# Fitting a nanobody to the helices of a bacterial DNA-packaging protein

A binder to this bacterial DNA-packaging protein faced a mixed chemical problem. The largely helical site placed acids beside arginines, next to a patch of tyrosines that offered both flat nonpolar faces and polar tips. Side chains had to suit these neighbors in charge, hydrogen bonding and size. All structures and effects on binding described here were computed and are at best plausible estimates, with nothing measured.

Target sequence: MTIEELYQAARIRVRKAVSDDLDADVRRVVNTAIADMKRIRIDDSWLSNPSDPLIVETILSYVKANYSIDTNAYPILSGIYDMNITKLKGDSRYFSVAPEPEQEEGGAPDDGMSDHIDSSGGEAGG

Starting nanobody: QVQLVESGGALVQPGGSLRLSCAASGFTLSDYNIRWYRQAPGKEREWVAGMYPALGKTSYEDSVKGRFTISRDDARNTVYLQMNSLKPEDTAVYYCNVLVAGNYWGQGTQVTVSS

A model of the two together, with the target as the first chain:
């Protein structure tokens, strides 16, 4: 998913009425979660456009925990976040370059005039 | 390298005041929700106060409201808990807590209120 879609998913997880100031702050909290994953050495390729379910769930549980001001939800939400961080630390795949994501439509193209085809000169070499 | 260090706990008389400090390193406090908890002997940890920059709010457990105040010094990267009108039931180890690439607690600082 794109980072903008992740910001939207995070904003939906905050139950209070949404305002422009809250939207900007939710983006900061998402970015904080991502920066924190870099601190534990998760490879940047997992984080630039997060699509792995565990990465996404960890970020979203961090957001929900940070906006829990009452005590009933916080122990559950912080526990989920902590468990997900522990799973990430225990899986060596996240310390290496992520596999290429599957293409979702959009063959790569190129350009149109060359039915000559290739890609653009470019493919020259690539 | 995330680290929280609480200090300022002491023995005080009822009605006295203390200021606890939670010094943070390895992250910038102003970007994070910071919570104070306390644990009395034989009891579970209980939430005391929280500072929530995203919401522009501080919040307090009912029994400390009006007596305790949470504040922050961004230049020192430190959170404070000012405790006034202390009562014997405030006796506990006080912890600060943050979520930064994990769930971090300091080692705690002992507050004892007795005559």
């Amino acid at each position: 998913m794109t980072i903008e879609e992740l910001y939207q998913a995070a904003r939906i997880r905050v139950r209070k009425a949404v305002s422009d100031d809250l939207d900007a702050d939710v983006r900061r909290v998402v970015n904080t979660a991502i920066a924190d994953m870099k601190r534990i050495r998760i490879d940047d390729s997992w984080l630039s456009n997060p699509s792995d379910p565990l990465i996404v769930e960890t970020i979203l549980s961090y957001v929900k925990a940070n906006y829990s001001i009452d005590t009933n939800a916080y122990p559950i939400l912080s526990g989920i976040y902590d468990m997900n961080i522990t799973k990430l630390k225990g899986d060596s795949r996240y310390f290496s370059v992520a596999p290429e994501p599957e293409q979702e439509e959009g063959g790569a193209p190129d350009d149109g005039m060359s039915d000559h085809i290739d890609s653009s000169g470019g493919e020259a070499g690539g | 390298q995330v680290q929280l260090v609480e200090s300022g706990g002491a023995l005080v008389q009822p009605g006295g005041s203390l200021r606890l400090s939670c010094a943070a390193s390895g992250f910038t406090l102003s970007d994070y929700n910071i919570r104070w908890y306390r644990q009395a002997p034989g009891k579970e940890r209980e939430w005391v106060a929280g500072m929530y920059p995203a919401l522009g709010k501080t919040s307090y457990e009912d029994s400390v409201k009006g007596r305790f105040t949470i504040s922050r010094d961004d230049a020192r990267n430190t959170v404070y808990l000012q405790m006034n009108s202390l009562k014997p039931e405030d006796t506990a180890v006080y912890y600060c807590n943050v979520l930064v690439a994990g769930n971090y607690w300091g080692q705690g600082t002992q507050v004892t209120v007795s005559s």

Residues are numbered sequentially along each chain, not by an antibody scheme. Every change was made in the nanobody, and each trial was compared with the parent sequence, meaning the best design up to that point.

## Trial 1: R35I and A101E

R35 in CDR1 hydrogen-bonded to the target's Y74 and the backbone of A65 and S68. A101 in CDR3 made backbone hydrogen bonds to target D36 and Y81. Replacing both was predicted to be severely damaging, and no reliable pose emerged. Isoleucine cannot make arginine's bonds, and glutamate may have repelled D36, but either could have been responsible.

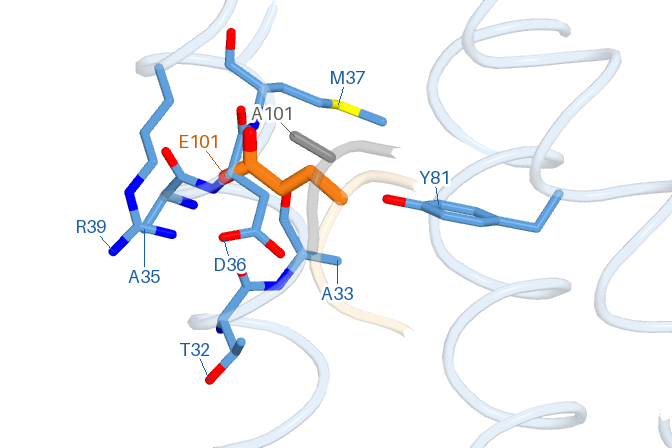
A101E laid onto the parent's pose near target D36, R39 and Y81, with the old side chain gray, the new one orange and target residues blue. Only one of the repeated predictions is pictured each time, with dashes for its possible hydrogen bonds; the discussion ignores those that don't recur across predictions.

## Trial 2: Y32R

Y32 in CDR1 rested against the target's T32. Arginine here was predicted to be highly advantageous. It formed a salt bridge with target D36, while the nanobody's G26 and V100 gained contacts with target R39. The new charge pair probably outweighed the cost of lying near the positive R39. Y32R entered the parent sequence.

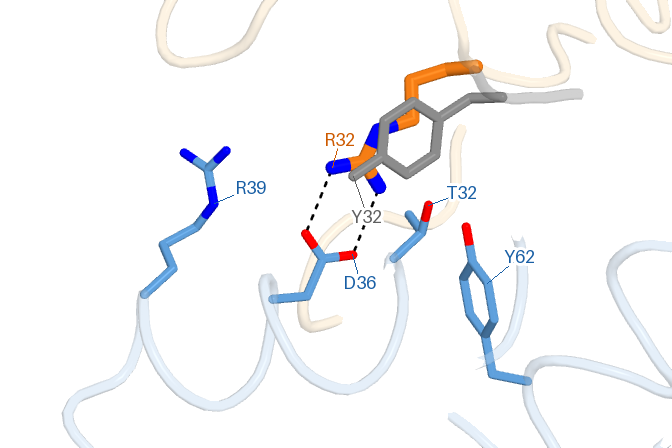
Y32R with target T32, D36, R39 and Y62.

## Trial 3: R35I and A101F

R35 was bonded to target Y74 and the backbone around N66, and A101 lay against target D36. This pair of changes was expected to hurt badly. I35 packed on target I69 and Y74, and F101 reached R39 and I40, but the hydrogen bonds from R35 and those to D36 and Y81 disappeared. Nonpolar contact seemed a poor substitute, although the two effects could not be separated.

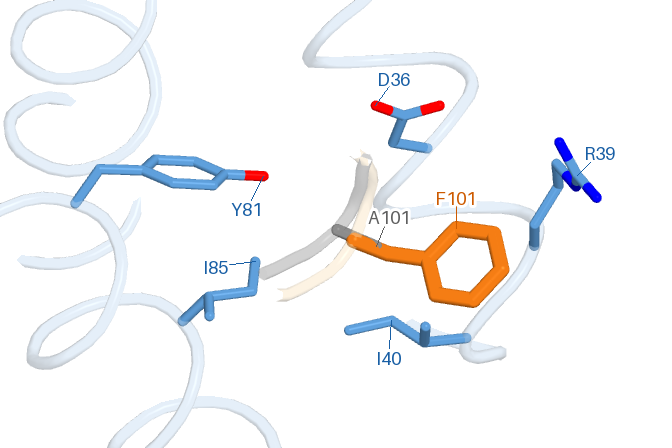
A101F among target D36, R39, I40, Y81 and I85.

## Trial 4: N97A

N97 in CDR3 packed against the target's Y74 and hydrogen-bonded to it. The prediction for alanine was deleterious. A97 only grazed Y74, and the nanobody's V100 lost touch with target R39. Removing a polar group beside the tyrosine may have loosened the loop.

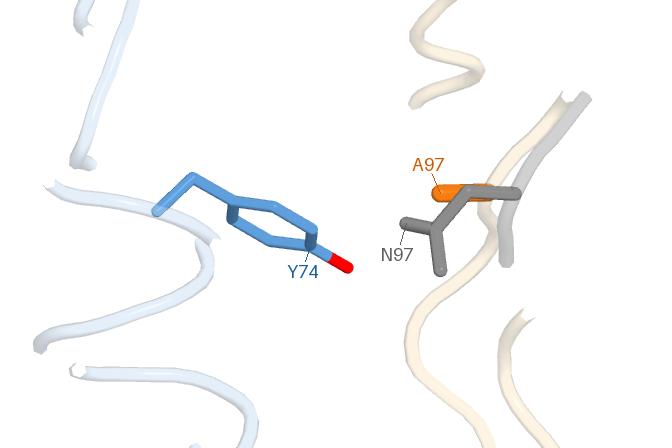
N97A beside target Y74.

## Trial 5: N97T and L99R

N97 bonded to target Y74, while L99, also in CDR3, nestled among target Y62, Y74, S78 and Y81. Together the changes were predicted to be very harmful. T97 made no lasting contact. R99 hydrogen-bonded to S78 but no longer packed on Y81, and the nanobody's R32 lost its salt bridge. A long, charged side chain in the aromatic pocket may have shifted the interface, though threonine could also have contributed.

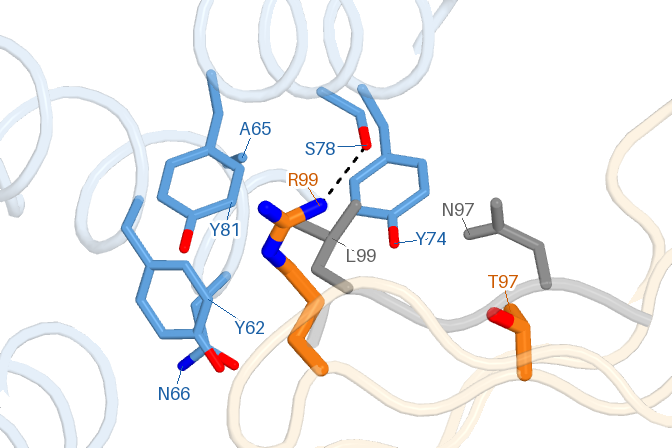
L99R and N97T with target Y62, N66, Y74, S78 and Y81.

## Trial 6: N97W and L99G

The same two residues, N97 against target Y74 and L99 in the tyrosine pocket, became tryptophan and glycine. The predicted damage was large, leaving no credible binding pose. Glycine presumably emptied the pocket, and tryptophan may have crowded Y74.

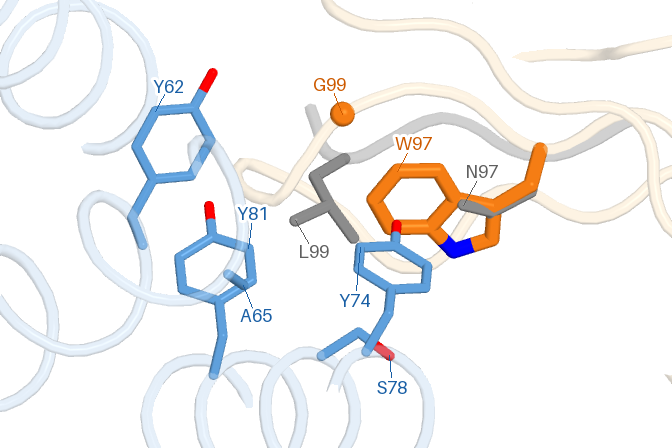
L99G and N97W laid onto the parent's pose near target Y62, Y74 and Y81.

## Trial 7: L99Y

L99, surrounded by target Y62, Y74, S78 and Y81, was changed on its own. Tyrosine was predicted to be strongly deleterious, and the complex could not be modelled with confidence. A pocket lined with rings need not welcome another, and this one probably lacked room for anything much larger than leucine.

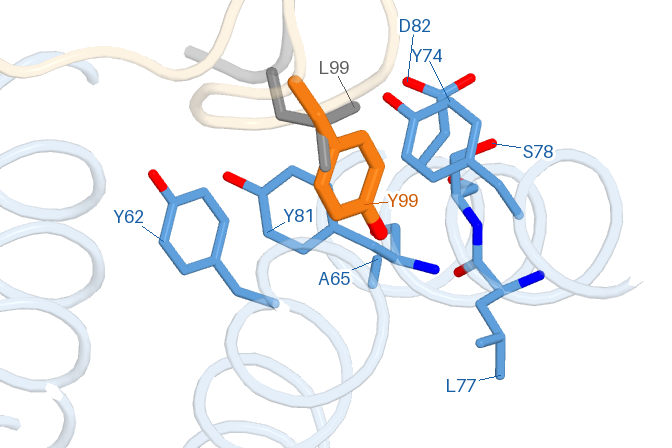
L99Y laid onto the parent's pose among target Y62, Y74, S78 and Y81.

## Trial 8: D31Y and A101S

D31 in CDR1 only brushed the target's R28, while A101 bonded through its backbone to target D36 and Y81. The combination was expected to hurt. Y31 packed on R28, and S101 still touched D36 but lost both bonds, with the nanobody's V100 bonding to Y81 instead. Either a disturbed CDR3 backbone or the loss of an acid near R28 could have explained the result.

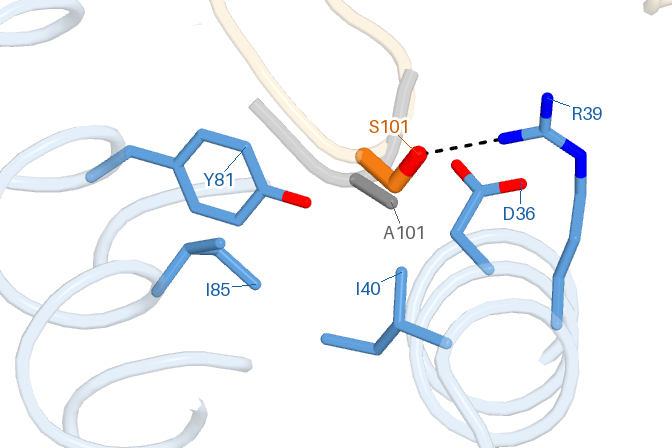
A101S near target D36, R39, I40 and Y81.

## Trial 9: N97S

N97, a hydrogen-bond partner of target Y74, was shortened to serine. This was predicted to be neutral, and the parent sequence was kept. S97 had no persistent target contact, and the nanobody's A101 lost its bond to target D36. The bond from position 97 to Y74 therefore appeared dispensable. Serine's polarity may have suited the spot, but the contacts did not explain why it fared better than alanine.

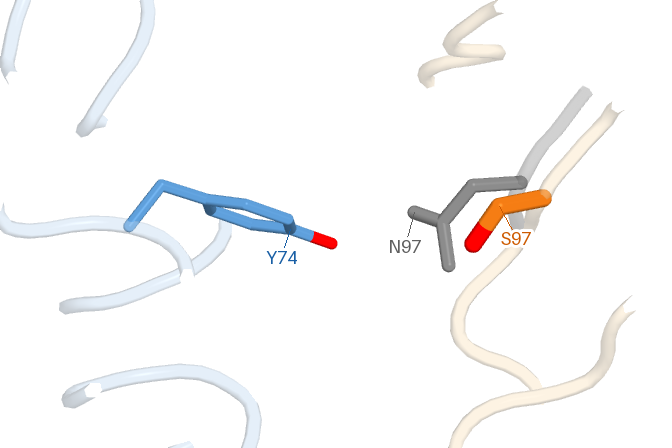
N97S beside target Y74.

## Trial 10: L55V and A101S

L55 in CDR2 leaned on the target's Y67, and A101 sat against target D36. The two changes were predicted to be harmful. The shorter V55 fell out of steady contact, while S101 bonded to the backbone of D36 and kept the bond to Y81. Lost packing on Y67 was a plausible cause, but serine had also been present in trial 8 and could not be cleared.

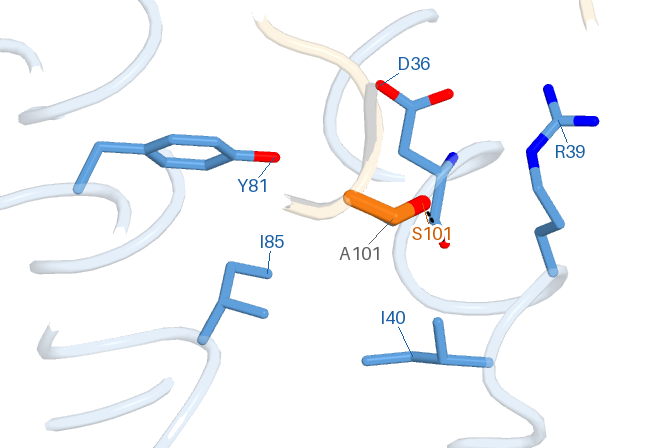
A101S with target D36, R39, Y81 and I85.

## Trial 11: N33D

N33 in CDR1 hydrogen-bonded to both the side chain and the backbone of target N66. Despite its similar shape, aspartate was predicted to be extremely damaging, and no dependable pose was found. It lacks asparagine's ability to donate hydrogen bonds from the side chain, and it probably placed a charge against a backbone carbonyl.

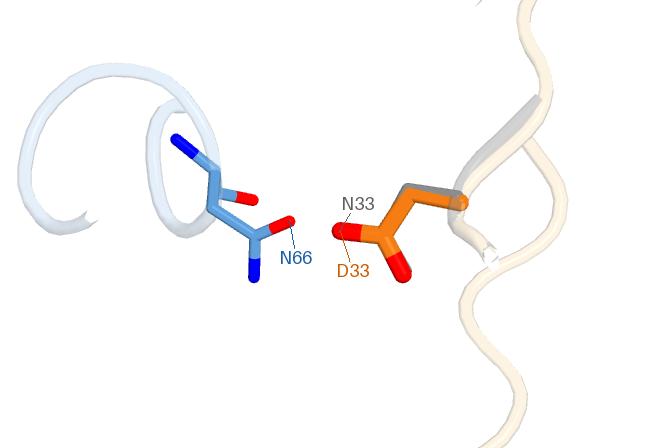
N33D laid onto the parent's pose beside target N66.

## Trial 12: Y52F and L99Y

Y52 in CDR2 packed on the target's I69, and L99 filled the tyrosine pocket. Changing both was expected to hurt greatly, and the variant had no convincing pose. L99Y had done the same alone, so the trial revealed little about removing the hydroxyl from Y52.

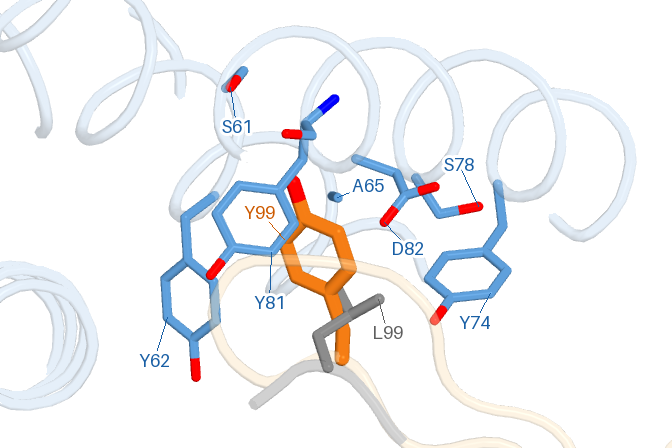
L99Y laid onto the parent's pose near target Y62, A65, Y74 and Y81.

## Trial 13: F27E

F27 in CDR1 made only glancing contact with the target's R39. Glutamate was predicted to be deleterious. It formed a salt bridge with R39, but the nanobody's G26 and V100 both lost their contacts with that arginine. Phenylalanine here often supports the fold of CDR1, so an exposed charge pair may have come at the expense of loop shape.

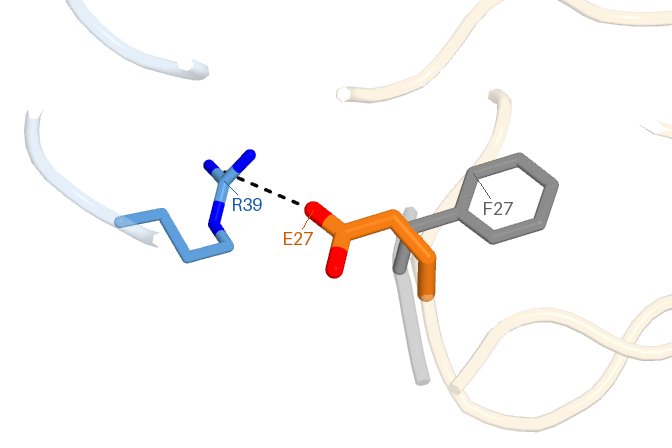
F27E beside target R39.

## Trial 14: Y52W and A54K

In CDR2, Y52 lay against target I69 and A54 against target R28. These changes were predicted to be beneficial. W52 kept the packing on I69 and added a hydrogen bond to the backbone of target N66, presumably through its indole NH. K54 still packed on R28, with no salt bridge. The new bond was an appealing explanation, but neither change was tried alone. Both joined Y32R in the parent sequence.

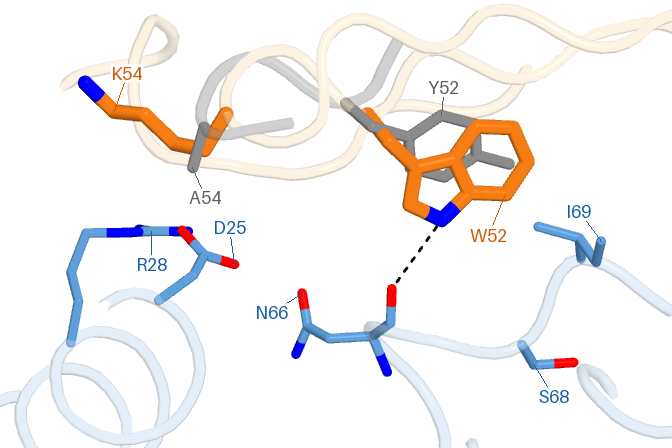
Y52W and A54K with target D25, R28, N66 and I69.

## Trial 15: R35W

R35 packed on target Y74 and hydrogen-bonded to it and to the backbone of A65. The predicted effect of tryptophan was severely harmful, with no trustworthy pose remaining. A rigid ring probably could not reproduce arginine's reach and hydrogen bonding, an interpretation that also fitted both isoleucine variants.

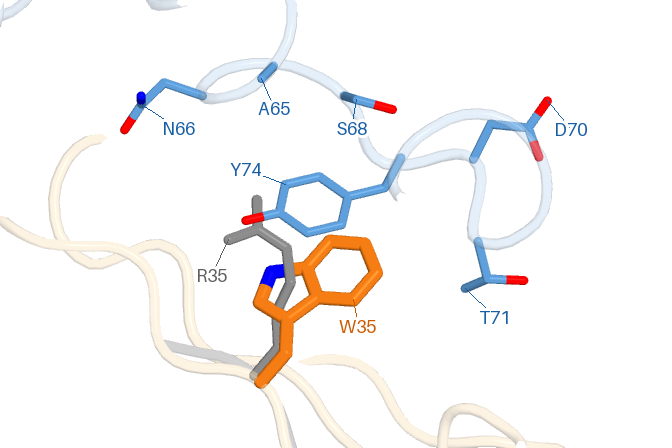
R35W laid onto the parent's pose near target A65, S68 and Y74.

## Trial 16: G26I and R32K

In CDR1, the backbone of G26 bonded to target R39, while R32 paired with target D36 and hydrogen-bonded to Y62. The double change was predicted to be highly damaging. I26 made no stable contact, K32 merely touched target T32, and several CDR3 contacts were lost. Lysine kept the charge but perhaps lacked the geometry to span D36 and Y62. Replacing the flexible glycine may also have distorted the loop.

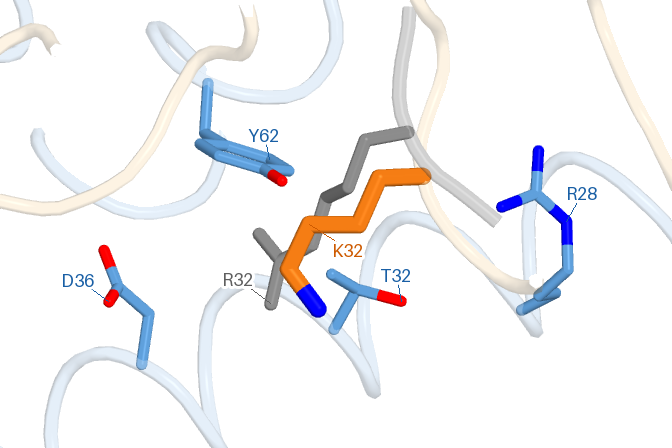
R32K with target R28, T32, D36 and Y62.

## The final design and what the target favored

The best design carried Y32R, Y52W and A54K. It had a confidently modelled interface and was predicted to bind far better than the starting nanobody.

Final nanobody: QVQLVESGGALVQPGGSLRLSCAASGFTLSDRNIRWYRQAPGKEREWVAGMWPKLGKTSYEDSVKGRFTISRDDARNTVYLQMNSLKPEDTAVYYCNVLVAGNYWGQGTQVTVSS

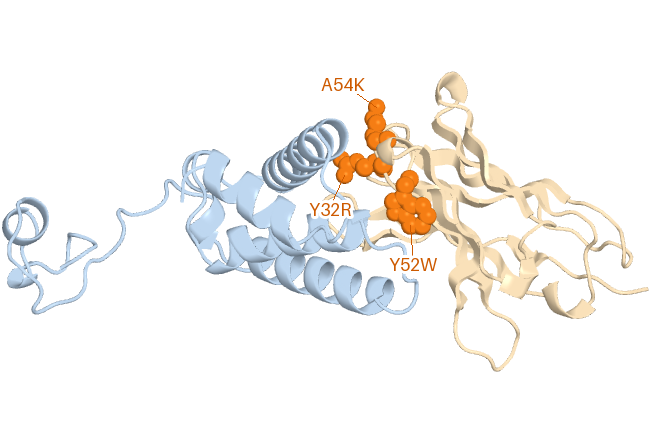
The final complex, with the target pale blue, the nanobody pale orange and the changed side chains as orange spheres.

The predictions favored a polar CDR1: arginine at 32 to meet target D36 and Y62, asparagine at 33 to bond with N66, and arginine at 35 to reach Y74 and the backbone of A65. In CDR3, they favored leucine at 99 for the target's tyrosine pocket and a small polar residue at 97, either asparagine or serine. Alanine remained the safest choice at 101, where the backbone of residues 101 to 103 bonded along target D36, Y81 and D82, although its replacements were only tried alongside other changes. In CDR2, the preferred design had tryptophan at 52 paired with lysine at 54, and kept leucine at 55 against target Y67.

The predictions argued against an acid at 27 or 33, a bulky ring at 35 or 99, and alanine at 97. More generally, they disfavored changes that gained a salt bridge or extra packing while sacrificing the hydrogen bonds already in place.